# Designing a nanobody against GrdX

On GrdX, a protein from Bacillota, the nanobody covers a largely nonpolar helix face and the neighboring loops, with charged residues around the rim.

Target sequence: MKYLIVTNNPAVAEKNDNMLFVEGSAEETLIKVRDLVHEGYELISHPLAASLRMMFSPFRSVILGKKSTKVDSFSAEIIEDSIIKYKRHMDFRKRDTANAEDYKMIDLILLEAALAEQPVTW

Starting nanobody: ELQLVESGGGLVQAGGSLTVSCAASGRTSSIVAMGWSRQAPGKERELVAVITRGGRTMYADTVKGRFTISRDNAKNTLYLQMNSLKPEDTAMYYCAAVLASRWNPEYWGQGTQVTVSG

In silico complex, binder last:
């Protein structure tokens, strides 16, 4: 299965060949994911994935699948809802830059776990 | 599937200490990170601490220096040692786990109440 990783996390970018690096915030990364979904890419991972609800992280990594000629309506609904939820939670809060190195590495660990999900059956 | 059960909550005086525990059972070999979140009455659930399978830890600024997260992999048990407790630490404490998953699975326990009296 071919995938594209959209990330603003340099640790993720260093370890993955098929990635699109976003020079910007976690929000800008989600917006880039949205644009790609509307170009026909399918979401493979949830844009706000990880059950720990790490909304304050400055880093975000999202896995996209194959590009098709049609917009995947499920993916579009999920990414639009994700951006709304993200913006709402960040309206009254600030990103946690004091723990940026920890967030960077946790984001990498979670991305690698998502990539490895059913690694022999992907 | 994965089951998480918290225990060890209770009433403690300000300045005191308490350890809460979370026993994991089921598909525990797939856990890549575990953590604690808490929810005080009328507030949103907030992240407290995370520990990865490799031992990297992260703490919310409000608990840094006072709380310690640890995990006994042989017992599949997560701990949160809470020292120098304050009334504002009063909350329901929830254990969470992240599996090797691409979607946002909600693996949470039922919670354990910690009440800090001033």

All structures and binding effects here are computed rather than measured, and may be mistaken. Numbering is sequential along each chain, without an antibody scheme. Changes are always in the binder, whose recognition loops are CDR1, CDR2 and CDR3. The starting design is the first running best.

Mutant 1. Val32→Ile and Asn104→Asp alter residues that only brush the target, around Leu110 and Ala50 respectively. The pair's predicted affinity trails that of the running best. No reliable pose emerges, so the cause is unclear.

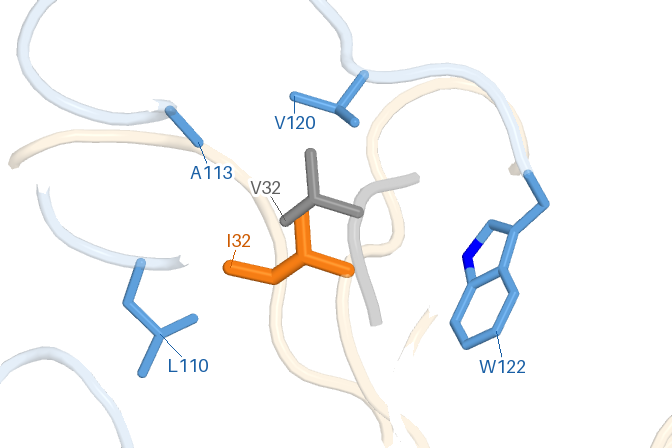
Val32→Ile near target Leu110, Ala113 and Trp122, with the old side chain gray, the new one orange and target residues blue. Only one of the repeated predictions is pictured each time, with dashes for its possible hydrogen bonds; a bond that most other predictions lack is treated as absent in the text.

Mutant 2. Val98→Gly and Arg102→Gln both fall in CDR3. Val98 rests on target Leu52 and Leu110, while Arg102 spans the target's Ile44–His46 loop and the region around Ala114. Together they are predicted to be unfavorable for binding. The pose is uncertain, and either shortened side chain could cost packing.

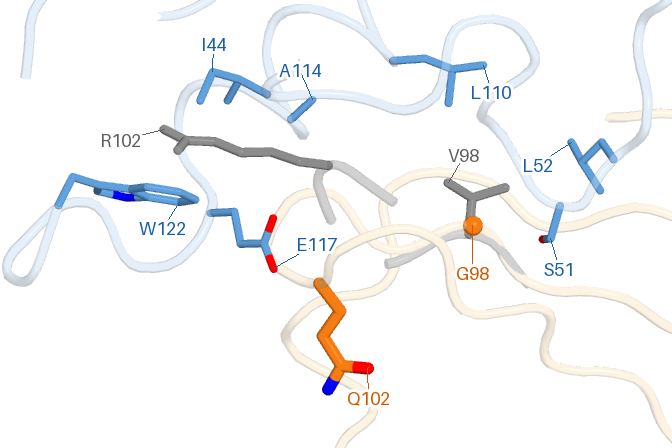
Val98→Gly and Arg102→Gln laid onto the earlier pose, near target Ile44, Leu52, Leu110 and Glu117.

Mutant 3. Here Pro105→Lys is examined, at a CDR3 position grazing target Ser51. Computed binding is essentially unaffected, and proline stays. Lysine finds no lasting partner, suggesting that this position contributes little.

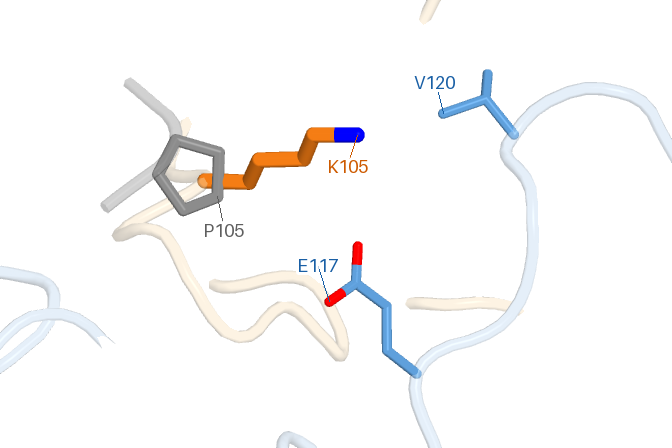
Pro105→Lys with target Glu117 and Val120.

Mutant 4. Thr52→Val replaces a CDR2 residue lying against target Ile109. Relative to the running best, it greatly improves predicted binding and is carried forward. Valine meets target Ile106, while binder Val32 settles against target Leu110 and binder Ile31 gains a backbone hydrogen bond to target Trp122. Exchanging a hydroxyl for a methyl preserves the branched shape and probably suits this nonpolar helix face, where burying a polar group is costly.

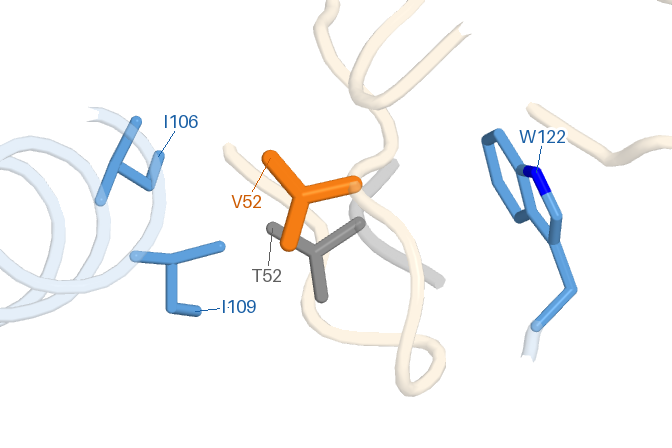
Thr52→Val with target Ile106, Ile109 and Trp122.

Mutant 5. Val32→Trp enlarges a CDR1 residue touching target Leu110 and Ala113, and Gly54→Tyr adds a ring where CDR2 skims target Trp122. Modelled engagement with the target likely fades sharply. No dependable pose results. Crowding is plausible, but neither ring can be singled out.

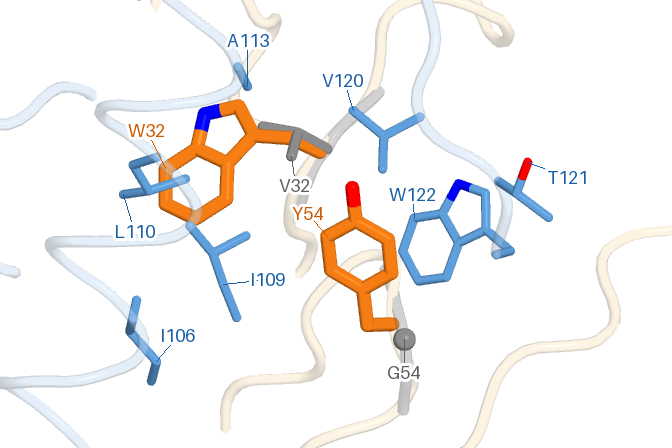
Val32→Trp and Gly54→Tyr laid onto the earlier pose, near target Ile109, Leu110, Ala113 and Trp122.

Mutant 6. Ile31→Arg accompanies Val98→Ile. In CDR1, Ile31 lies against target Trp122 and hydrogen-bonds to it through the backbone, while Val98 contacts target Ala50 and Leu52. The expected affinity falls far below that of the running best. The pose is unresolved, although placing a charge at a hydrophobic contact is one possible cause.

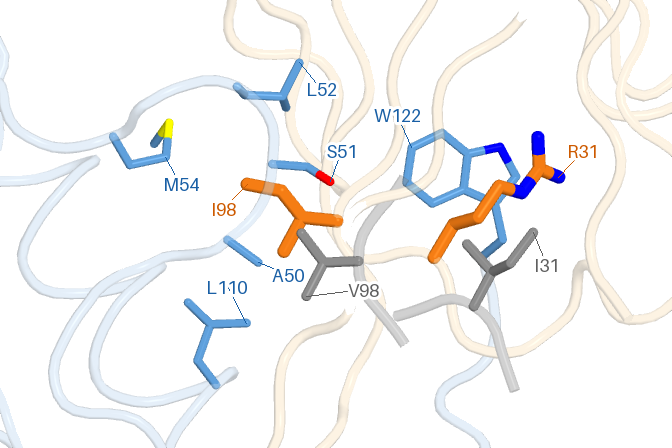
Ile31→Arg and Val98→Ile with target Ala50, Leu52 and Trp122.

Mutant 7. Trp103→Val shrinks a CDR3 residue that covers target Leu43 through His46 and Phe74, and hydrogen-bonds to the backbone of target Ile44. It is predicted to be strongly unfavorable for binding. Valine scarcely reaches target His46 and Phe74, and binder Ile31 loses its hold on target Trp122. The broad indole ring probably anchors the wider interface.

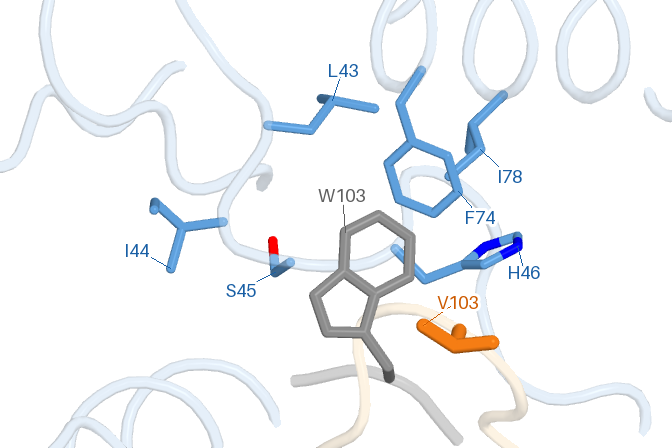
Trp103→Val with target Leu43 through His46, Phe74 and Ile78.

Mutant 8. Gly54→Ala adds a methyl where the binder lightly touches target Trp122. Computed binding is diminished. Alanine makes no persistent contact, and the shifts elsewhere do not explain the decline. The loop may need backbone angles that glycine adopts more easily.

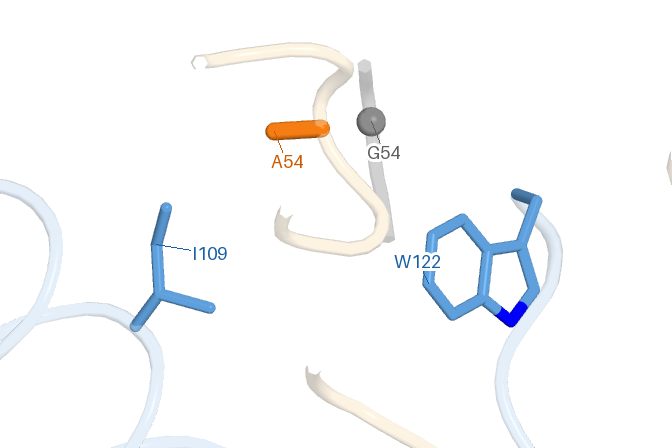
Gly54→Ala with target Ile109 and Trp122.

Mutant 9. Arg56→Gly removes a CDR2 side chain that forms a salt bridge with target Asp102 and leans on target Met105. Its predicted effect is to reduce binding. Glycine keeps neither contact, so the lost charge pairing and packing probably matter, perhaps along with added loop flexibility.

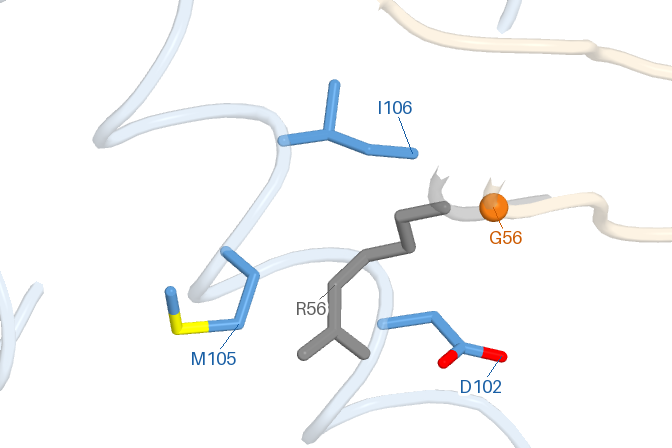
Arg56→Gly with target Asp102, Met105 and Ile106.

Mutant 10. Arg53→Ser shortens a CDR2 residue resting on target Val120 and Trp122. Modelled engagement likely intensifies, and this mutant becomes the running best. Serine retains both contacts, and binder Glu106 gains a hydrogen bond to the backbone of target Ser51. A small residue may fit beside the target's tail without the cost of immobilizing a long, charged chain.

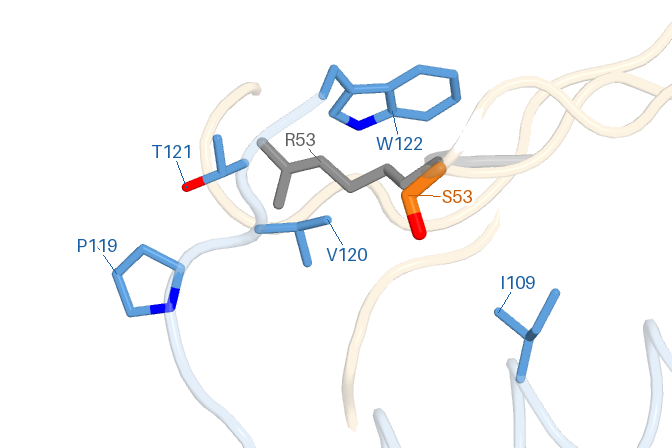
Arg53→Ser with target Ile109 and Pro119 through Trp122.

Mutant 11. Ser29→Met alters a CDR1 residue sharing a backbone-to-backbone hydrogen bond with target Val120. Its predicted affinity roughly equals that of the running best, so serine stays. The bond survives, as is reasonable for an interaction that uses no side chain.

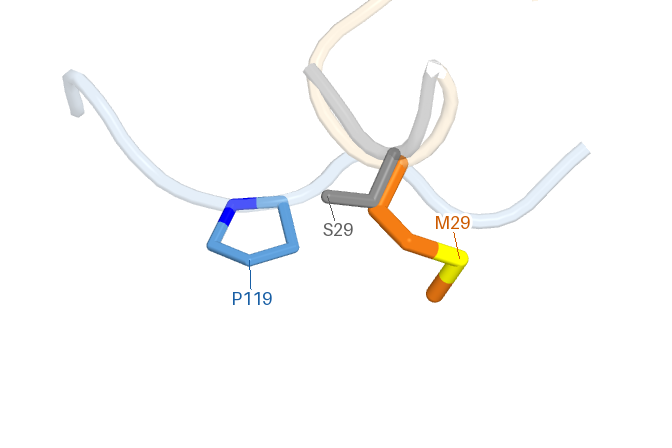
Ser29→Met with target Pro119.

Mutant 12. Arg102→Pro replaces a residue that now forms a salt bridge with target Glu117 and hydrogen-bonds to target Tyr3 and the backbones of target Ala114 and Leu115. The change is computed to be unfavorable for binding. Proline preserves the packing and the backbone bond with target His46 but loses those other polar links, which suggests that arginine's charged tip is valuable.

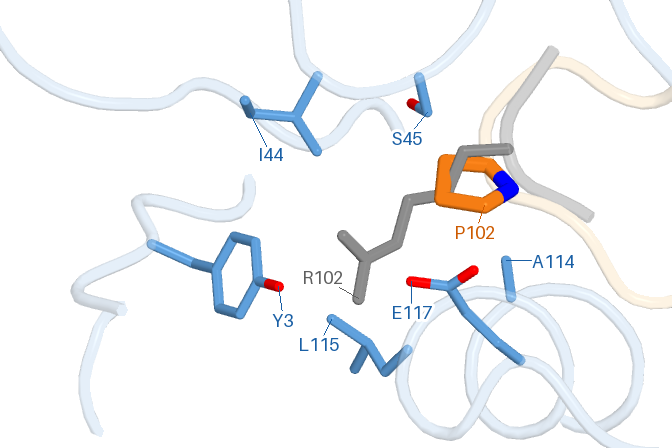
Arg102→Pro with target Tyr3, Ala114, Leu115 and Glu117.

Mutant 13. Here Ala33→Leu and Val98→Ile are examined together. In CDR1, Ala33 hardly reaches target Leu110 and Trp122, while Val98 sits against target Ala50. Predicted binding is enhanced, and both changes are kept. Both new side chains reach target Leu110, and Ile98 retains the Ala50 contact, probably filling space over the helix. Neither earns the credit alone. Because Val98→Ile also appears in mutant 6, that decline may reflect Ile31→Arg or the different background.

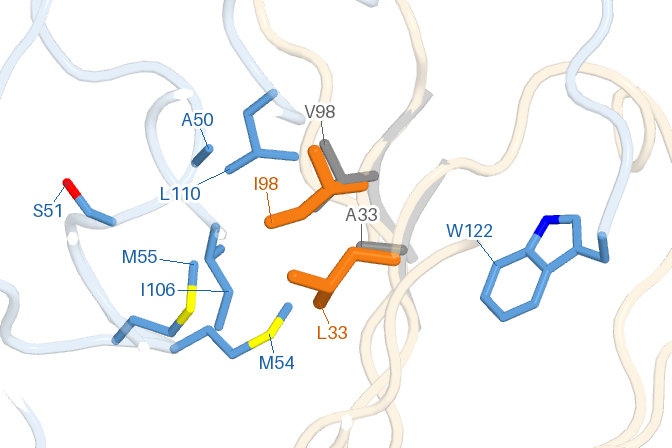
Ala33→Leu and Val98→Ile with target Ala50, Leu110 and Trp122.

Mutant 14. Met34→Val changes a CDR1 residue in only glancing contact with target Trp122. Relative to the running best, it greatly reduces computed binding. Valine still grazes that tryptophan, but binder Ser29 loses its bond to target Val120, and binder Ile98 leaves target Leu110. Methionine may support the loops from within, in a way the shorter, branched valine cannot.

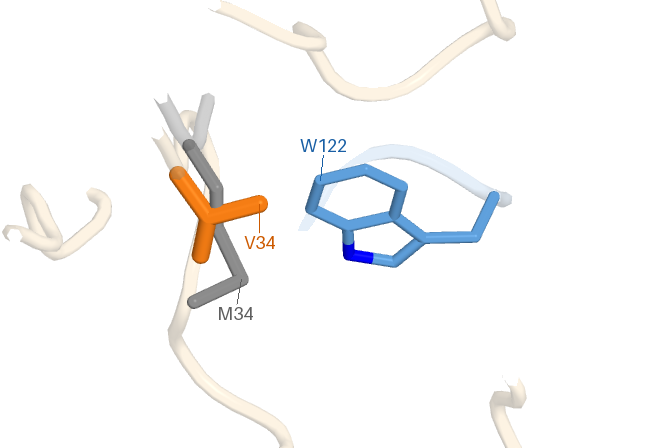
Met34→Val with target Trp122.

Mutant 15. Val52→Lys puts a charge where valine touches target Ile106 and Ile109. Modelled engagement likely fades steeply. Lysine keeps only the Ile109 contact, and binder Val32 and Leu33 both part from target Leu110. Together with the threonine comparison, this suggests a site suited to a compact, nonpolar side chain.

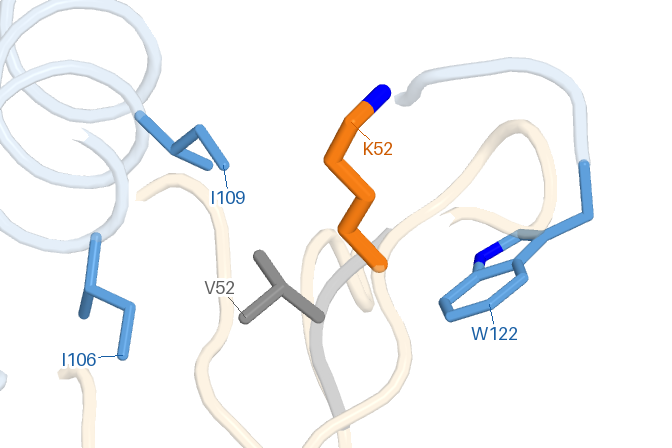
Val52→Lys with target Ile106, Ile109 and Trp122.

Mutant 16. Ile51→Phe enlarges a CDR2 residue nestled against target Trp122. Its predicted affinity trails that of the running best. Phenylalanine holds no stable target contact, perhaps because its rigid ring cannot occupy the same space.

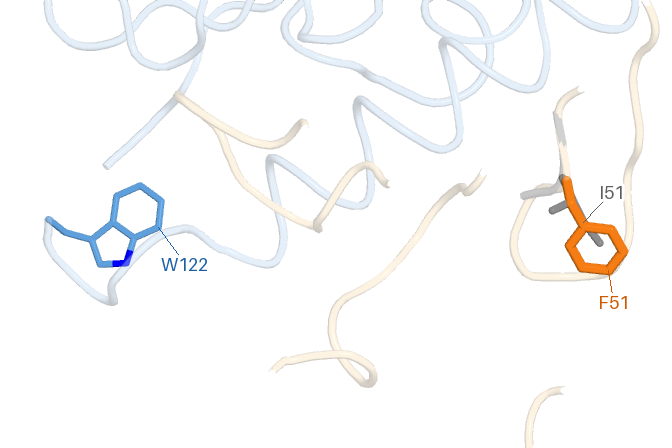
Ile51→Phe with target Trp122.

The overall best is mutant 13, which carries Ala33→Leu, Thr52→Val, Arg53→Ser and Val98→Ile. It is predicted to bind far better than the starting design, and its interface is modelled with confidence.

Final nanobody: ELQLVESGGGLVQAGGSLTVSCAASGRTSSIVLMGWSRQAPGKERELVAVIVSGGRTMYADTVKGRFTISRDNAKNTLYLQMNSLKPEDTAMYYCAAILASRWNPEYWGQGTQVTVSG

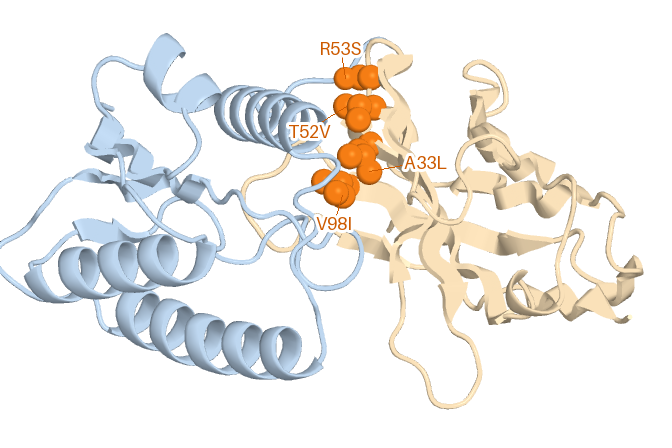
The final complex, with the target pale blue, the binder pale orange and side chains that differ from the start as orange spheres.

Against GrdX, the predictions favor aliphatic side chains over the target's Ile106, Ile109 and Leu110: valine at binder position 52, and leucine at 33 paired with isoleucine at 98. They favor keeping binder Trp103 against the target loop around Ile44, and binder Arg56 and Arg102 opposite target Asp102 and Glu117 respectively. Near target Trp122, they prefer the binder's small Ser53 and Gly54, alongside Met34, Ile51 and probably Ile31. They disfavor polarity or charge at binder position 52, extra bulk at 51 or 54, and trimming the side chains at 34, 56, 102 or 103.